# An antibody Fv against the LtfC/p132/Gp6 beta-sandwich domain-containing protein

Target sequence: MIEPGRYDITIYQGGTFKLDLQYKDSSSNPVNMTGYVVTAKLFSRKGDTLLATFTNTFTAQSDGKFQLSLTPAQTSAITEQGQYDVLIQEPGGDRFFLLQGNAFLDIGLSSQ

Starting Fv, numbered sequentially along each chain: VH: EVQLQESGPGLAKPSQTLSLTCSVTGSSITSLEWNWIRKFPGNKLEYMGYINDEGNIFYNPSLKSQISITRDTSKNHYYLQLNSVTTEDTATYYCARLLYFSYVMDVWGTGTTVTVSS VL: DIVLTQSPASLPVSLGQRATISCRASKSVTKMFSTFLHWYQQKPGQPPKPLIYLASKLESGVPARFSGSGSGTDFTLNIHPVEEEDAATYYCQHDYRPPYTFGGGTKLEIK

Predicted structure:
């Protein structure tokens, strides 16, 4: 489980990407995410180009668990490393970044 | 070079529907977030709403009953419609791009002034 | 609604001096180390342009004499040294929660 803050990821071009996450409050208690919106996007290093949008799937929503994913088609279309963030919007509209980090790209020979 | 340009009627009468166009060059409206802002006489700014890369729409709650934002991806245009306008809707209307990296509106159009009067 | 109160409304300053502009939010715009407070500059006859994002980060192409600080509810834009091209109206803005709002503006004038 990845805690809130900075976390770098590696995307393997042509492969499936999955990242399992759990949102916890400042006391490390899992947060019930009913009514929450999770938005996660991958950008170029400059931030001026959207490279991909992660799919969010709540795996245990009442326990704050969710998964961010990219399909092989999406990762095959990514040709540069960049940055990503995970933006959380609470019921009532308040928002914050749960995670931010570098997104490294690994181009495997078998996927070329 | 990214450029945004608003166009609209300049003059509208109360109770009419105001329709504005933002023409975007140098950036695709299917990427990033595309916003509408207006500036009232007296220099107060009001955020109105957006349409984003996925086509998702947000309206500031104070405008929700009046406002509509749409897009035409083939023309790379997005639109503002404001129903049942009053003289209180007299303003300079701006379109603006938001970068997801910085969450700031980095490029704005030059603005189009709309006067609502009988 | 989160109200952003800027002070002063008008700020006369001499060339080379420090200009300090305050923005106070009626509720915190900071959560989990994310501060959704931005600064814009608008010169007469021009659209607004970004200066500072996420309270303290300098937008690309903005001179280092501009700086932003603050967290929670109290925010400051500093300009030092003030130059002639800095005559403009400055706005703070938040996009922490709907409705998103702007401050009332601060007009910086060169004496």
């Amino acid at each position: 489980m990845i805690e809130p803050g900075r976390y770098d990821i590696t995307i393997y071009q042509g492969g499936t990407f999955k990242l399992d996450l759990q949102y916890k409050d400042s006391s490390s208690n899992p947060v019930n995410m009913t009514g929450y919106v999770v938005t996660a996007k991958l950008f170029s290093r400059k931030g001026d180009t959207l490279l991909a949008t992660f799919t969010n799937t709540f795996t245990a929503q009442s326990d704050g668990k969710f998964q961010l994913s990219l399909t092989p088609a999406q990762t095959s279309a990514i040709t540069e490393q960049g940055q990503y963030d995970v933006l959380i919007q609470e019921p009532g509209g308040d928002r914050f970044f749960l995670l931010q980090g570098n997104a490294f790209l690994d181009i495997g020979l078998s996927s070329q | 070079e990214v450029q945004l340009q608003e166009s609209g009627p300049g003059l509208a009468k109360p109770s009419q529907t105001l329709s504005l166009t933002c023409s975007v060059t140098g950036s695709s409206i299917t990427s990033l977030e595309w916003n509408w802002i207006r500036k009232f006489p007296g220099n107060k700014l009001e955020y109105m709403g957006y349409i984003n890369d996925e086509g998702n729409i947000f309206y500031n709650p104070s405008l929700k009953s009046q406002i509509s934002i749409t897009r035409d991806t083939s023309k790379n245009h997005y639109y503002l419609q404001l129903n049942s306008v009053t003289t209180e809707d007299t303003a300079t209307y701006y379109c603006a791009r938001l970068l997801y990296f910085s969450y700031v509106m980095d490029v704005w159009g030059t603005g189009t002034t709309v006067t609502v009067s009988s | 609604d989160i109200v952003l109160t800027q002070s002063p409304a008008s700020l006369p300053v001499s060339l080379g001096q420090r200009a300090t502009i305050s923005c106070r939010a009626s509720k915190s715009v900071t959560k989990m180390f994310s501060t959704f407070l931005h600064w814009y500059q608008q010169k007469p006859g021009q659209p607004p342009k970004p200066l500072i994002y996420l309270a303290s980060k300098l937008e690309s192409g903005v001179p280092a004499r501009f700086s932003g600080s603050g967290s929670g509810t109290d925010f400051t834009l500093n300009i030092h040294p003030v130059e002639e091209e800095d005559a403009a109206t400055y706005y703070c803005q938040h996009d922490y929660r709907p409705p998103y709002t702007f401050g009332g503006g601060t007009k910086l004038e060169i004496k």

Every structure and outcome here is a computed prediction, and none comes from a binding experiment.

## The aromatic strand and the heavy-chain tip

We begin with L:M32V and L:F36Y, a pair the calculation strongly disfavors. (H: and L: mark the antibody's chains; unprefixed residues are the target's.) In the starting design, our reference, L:Met32 rests on Phe96, while L:Phe36 lies against Arg95, Phe96 and Phe97. The mutant has no reliable pose. A shorter side chain or an added hydroxyl could spoil this largely nonpolar fit, but we cannot tell which matters.

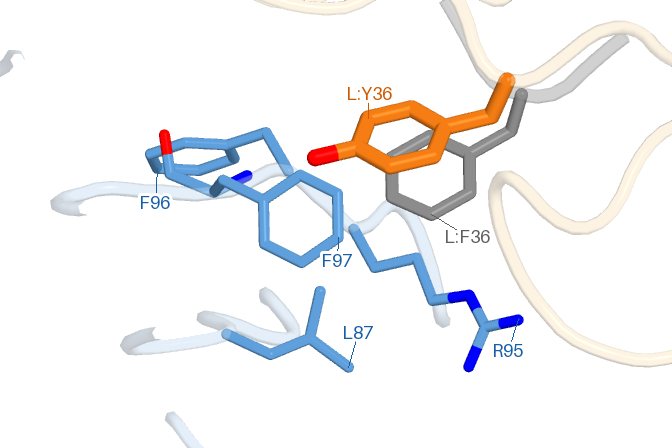
L:F36Y, overlaid on the earlier pose, near Arg95, Phe96 and Phe97, with the old side chain gray, the new one orange and the target blue. The close-ups each come from a single predicted structure, whose polar contacts are dashed; the description keeps to bonds found in a majority of the models.

Next comes H:F101E in CDR-H3, and the calculation is indifferent. Phenylalanine touches Gly47 and Gln83; glutamate leans on Phe43 instead, and L:Leu54 reaches Phe97. An aromatic ring seems unnecessary here. The reference stays.

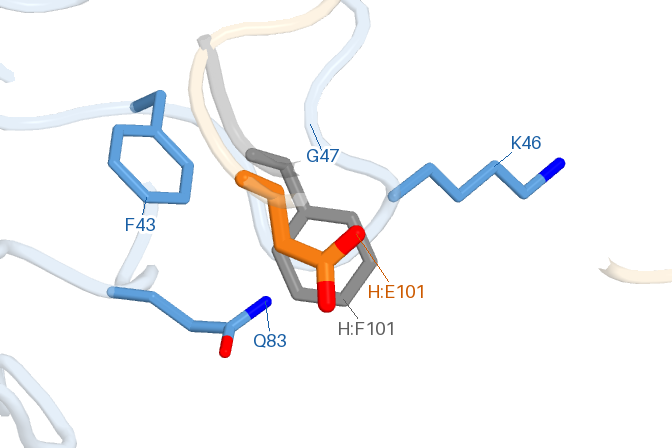
H:F101E beside Phe43, Gly47 and Gln83.

Changing L:S34M and L:F36S together is heavily disfavored. L:Ser34 sits against Phe96 and hydrogen-bonds to the backbone of Phe97. Methionine has no hydroxyl for that bond, and serine at L:36 cannot cover the surface a ring does. Either could explain why no dependable pose emerges.

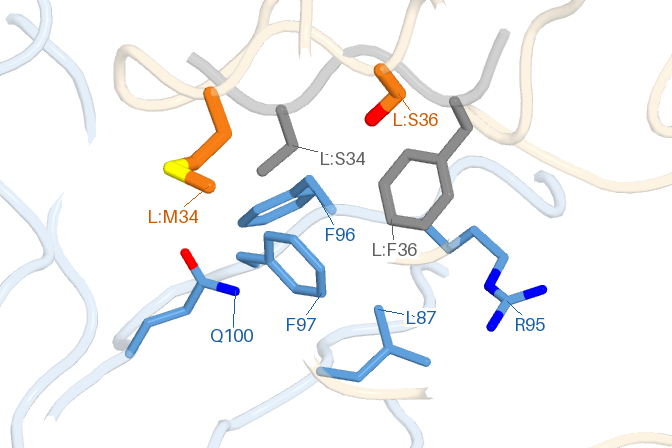
L:S34M and L:F36S near Arg95, Phe96 and Phe97.

## CDR-L3 and the surroundings of Arg95

With L:P98D, the calculation favors the mutant. Proline rests against Gly93, whereas aspartate forms a salt bridge with Arg95, and L:Phe33 picks up Gly5. Placing a negative charge beside the arginine plausibly accounts for the gain. This becomes the reference.

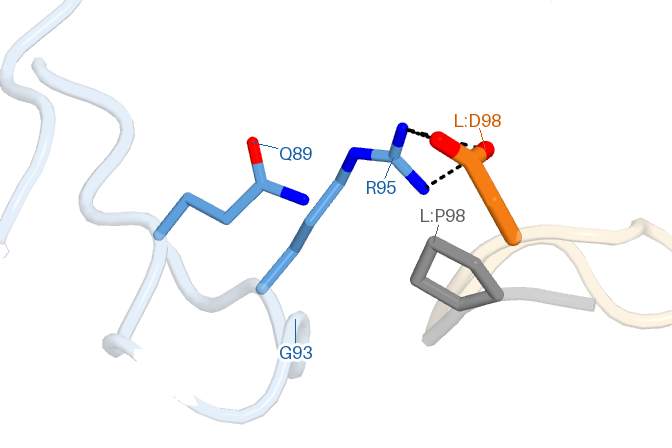
L:P98D with Gly93 and Arg95.

L:Y96I is favored as well, and we carry it forward. Tyrosine lies against Asp94 and Arg95; isoleucine keeps the Asp94 contact and the backbone-to-backbone hydrogen bond with Arg95. Meanwhile, L:Met32 leaves Pro4 and L:Phe33 leaves Gly5. These contacts don't explain the improvement, though they suggest the ring is dispensable.

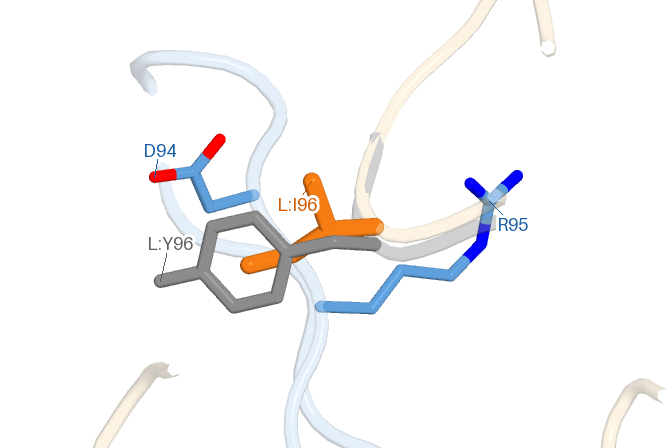
L:Y96I next to Asp94 and Arg95.

Now take H:Y50E with L:Y100F, which the calculation disfavors by a wide margin. Both tyrosines only graze Arg95. The new glutamate finds no lasting partner, while the phenylalanine settles against Arg95. Elsewhere, H:Tyr100 gains contacts with Gly47, Thr49 and Leu50, but H:Glu54 loses its salt bridge to Lys41, and H:Tyr103 lets go of Leu87 and Arg95. The heavy chain appears to shift, and this pair alone cannot tell us which change is responsible.

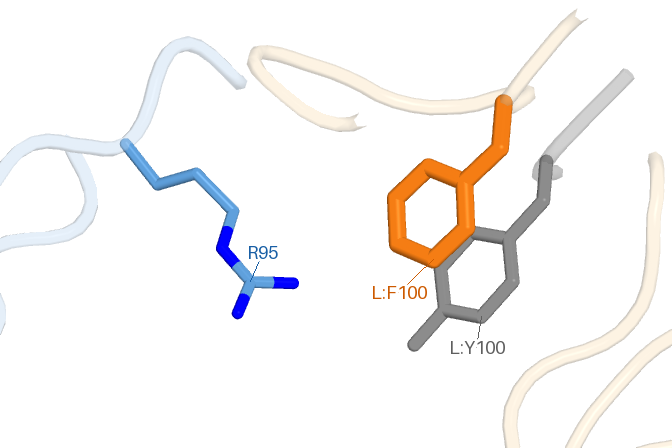
L:Y100F beside Arg95.

## Glu90 and the loop around Leu50

L:K31R preserves the charge, yet is disfavored. Lysine forms a salt bridge with Glu90 and packs along Glu90, Asp94 and Phe96. Arginine keeps the bridge and the Phe96 contact but loses the other packing. New contacts from H:Ser31 to Thr49 and from the H:Phe101 backbone to Gln100 evidently don't compensate. Perhaps the slimmer lysine fits this site better.

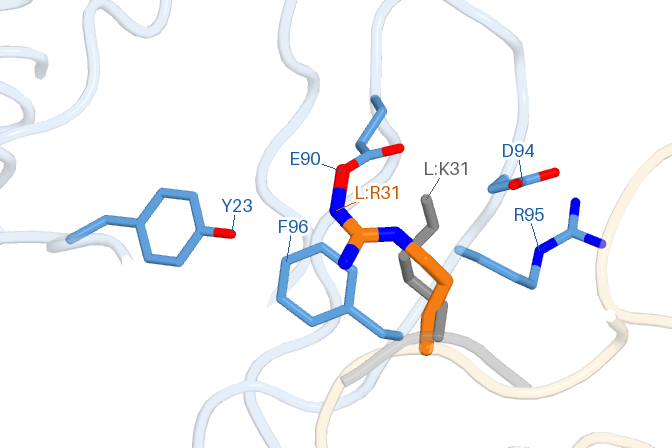
L:K31R among Glu90, Asp94 and Phe96.

The calculation favors H:S31D combined with H:F101M, giving us a new reference. Aspartate keeps serine's hydrogen bond to the Leu50 backbone and adds packing against Thr49 and Leu50. Methionine retains Gln83, reaches Phe43 and bonds through its backbone to Gln100. L:Lys57 also pairs with Glu3. A closer fit is a reasonable explanation, but neither change can take the credit alone.

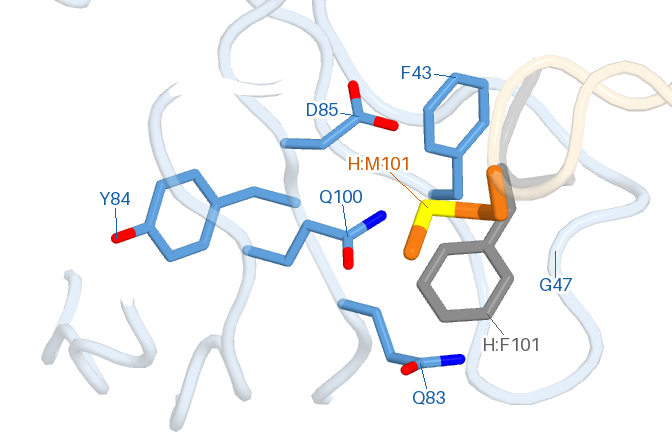
H:F101M with Phe43, Gln83 and Gln100.

What about H:D31I? It is disfavored. Isoleucine still touches Leu50, but loses Thr49 and has no polar group for the backbone hydrogen bond. Although L:Phe33 gains Pro4, H:Asp53 comes off Leu50, and the salt bridges from H:Glu54 to Lys41 and L:Lys27 to Asp94 disappear. Nonpolar contact alone seems insufficient at H:31.

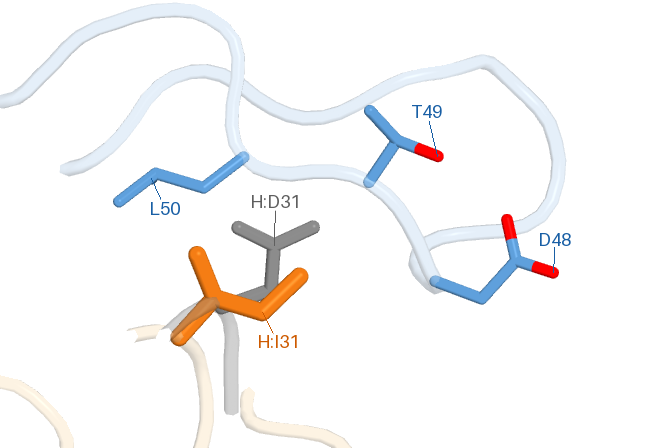
H:D31I beside Thr49 and Leu50.

At the same position, H:D31H is neither favored nor disfavored, so aspartate stays. Histidine also loses Thr49, but it lies against Leu50 and keeps the hydrogen bond. Comparing these side chains, we can infer that this bond matters more than negative charge or the Thr49 contact.

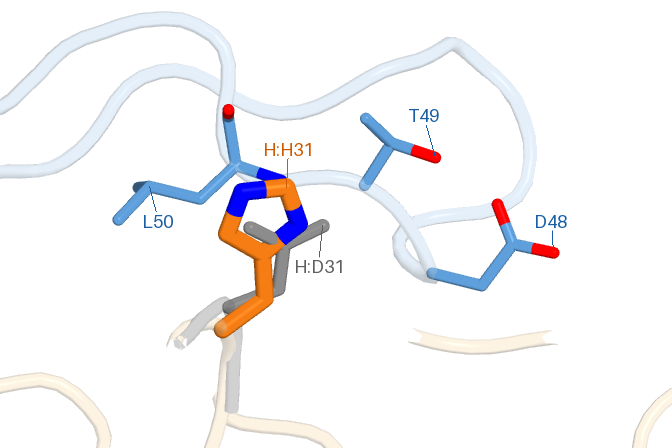
H:D31H beside Thr49 and Leu50.

## Around Lys41, Arg95 and Asp94

H:E54T together with L:Y100E is strongly disfavored. Threonine gives up the salt bridge to Lys41, and glutamate makes no stable contact where tyrosine brushed Arg95. The bond from H:Met101 to Gln100 and the pairing of L:Lys57 with Glu3 also go. Losing the Lys41 bridge may hurt, but we cannot separate that from losing the tyrosine.

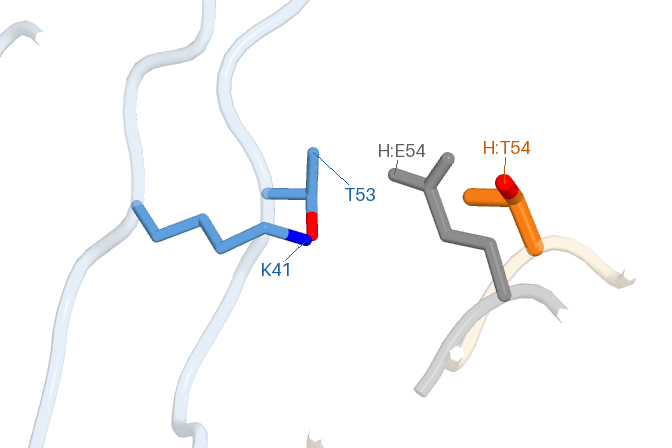
H:E54T near Lys41 and Thr53.

On its own, L:Y100F is also sharply disfavored by the calculation. Either ring only skims Arg95; H:Met101 gains Tyr84, and L:Lys57 loses Glu3. That hardly explains so large a penalty. Since every mutant lacking this tyrosine fares badly, its hydroxyl may help organize the antibody's own loops. This change could also account for the earlier result with H:Y50E.

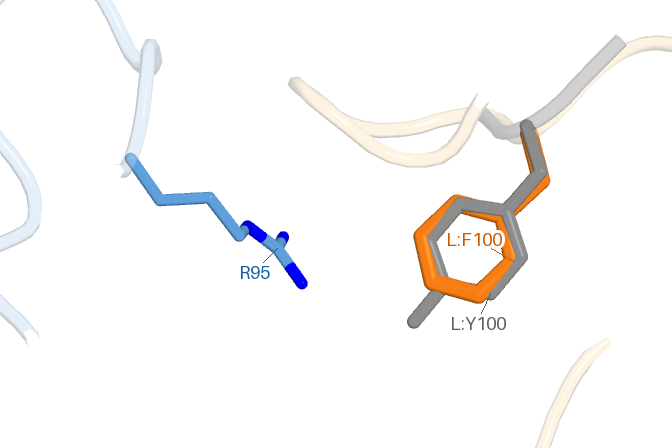
L:Y100F on its own, beside Arg95.

For L:R97K, the calculation shows no real preference, and we keep arginine. Both residues hydrogen-bond to the Gly92 backbone. Lysine trades the packing and salt bridge at Asp94 for contact with Gly93, and L:Lys27 loses its bridge to Asp94 too. Charge pairing with that aspartate therefore looks expendable.

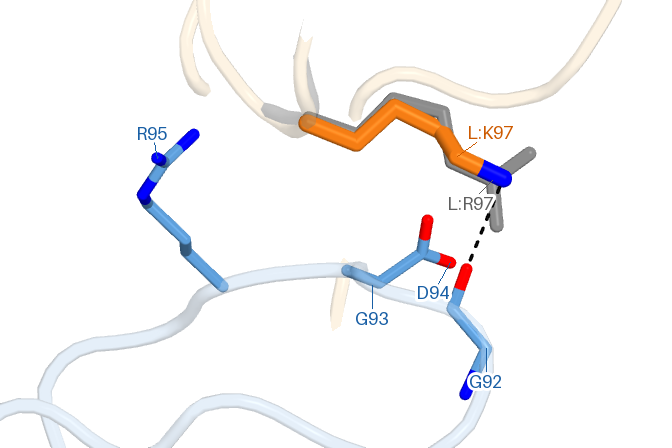
L:R97K with Gly92, Gly93 and Asp94.

## CDR-L1, from Glu90 to the target's N-terminus

The calculation heavily disfavors L:K31V, and no trustworthy pose is found. Valine lacks both the charge to pair with Glu90 and the length that lets lysine lie along Asp94 and Phe96. Taken with the arginine mutant, this suggests that the site depends on both charge and shape.

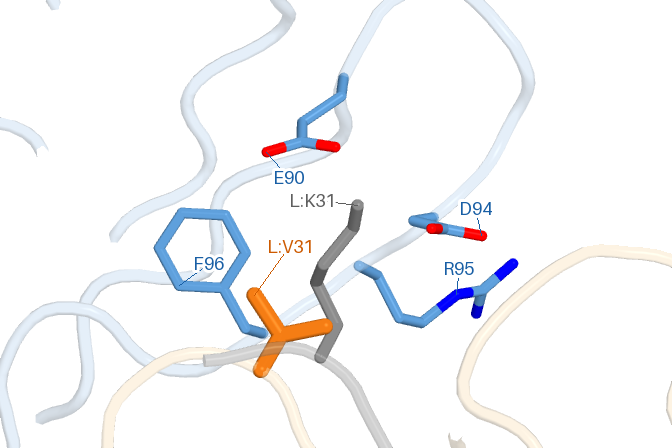
L:K31V near Glu90, Asp94 and Phe96.

L:F33L comes out about level with the reference, which we retain. Phenylalanine rests on Ile2 and Glu3; leucine keeps both and adds Pro4. This edge of the interface appears content with either nonpolar side chain.

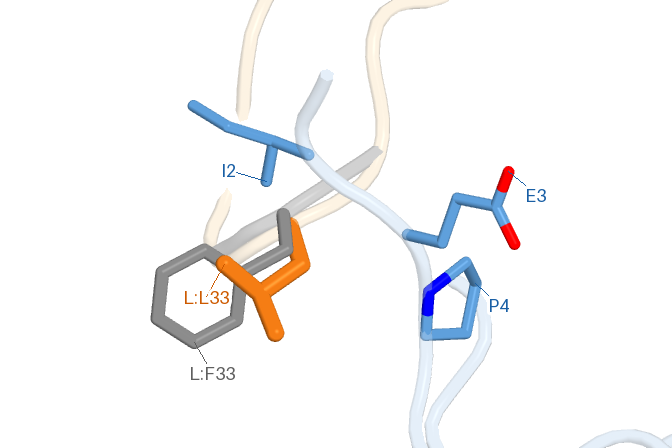
L:F33L against Ile2, Glu3 and Pro4.

## What the target wants

The best design carries H:S31D, H:F101M, L:Y96I and L:P98D. It is strongly favored over the start, and its interface is predicted with confidence.

Its sequence: VH: EVQLQESGPGLAKPSQTLSLTCSVTGSSITDLEWNWIRKFPGNKLEYMGYINDEGNIFYNPSLKSQISITRDTSKNHYYLQLNSVTTEDTATYYCARLLYMSYVMDVWGTGTTVTVSS VL: DIVLTQSPASLPVSLGQRATISCRASKSVTKMFSTFLHWYQQKPGQPPKPLIYLASKLESGVPARFSGSGSGTDFTLNIHPVEEEDAATYYCQHDIRDPYTFGGGTKLEIK

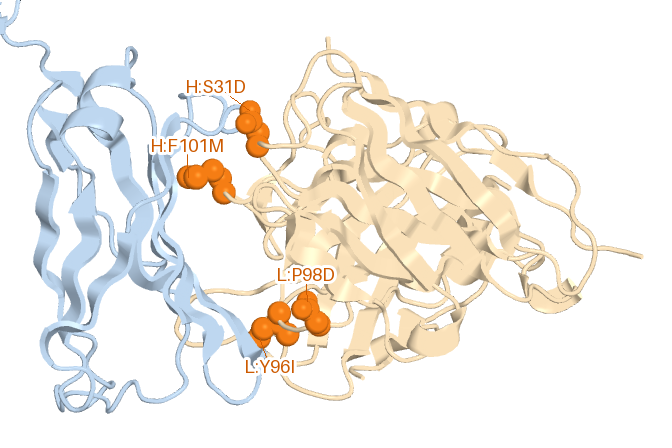
The final complex, with the target pale blue, the antibody pale orange and side chains that differ from the start as orange spheres.

The predictions favor a binder that grips the strand from Asp94 to Phe97. That means lysine at L:31 for Glu90, aspartate at L:98 for Arg95, and isoleucine rather than tyrosine at L:96, with its backbone bonded to Arg95. They support keeping nonpolar L:Met32 and L:Phe36 over Phe96, and L:Ser34 bonded to Phe97, although these were changed only in pairs.

On the heavy chain, they favor a hydrogen-bonding side chain at H:31 for the Leu50 backbone. The favored model also has acidic H:Asp53 and H:Glu54 at Lys41, H:Tyr100 and H:Met101 against Phe43, and H:Tyr103 over Leu87 and Phe97, though their individual contributions are unresolved.

There appears to be some freedom at H:101, L:33 and L:97. The predictions argue against a purely nonpolar residue at H:31, against replacing L:Lys31 even with arginine, and against removing L:Tyr100, however little it touches the target.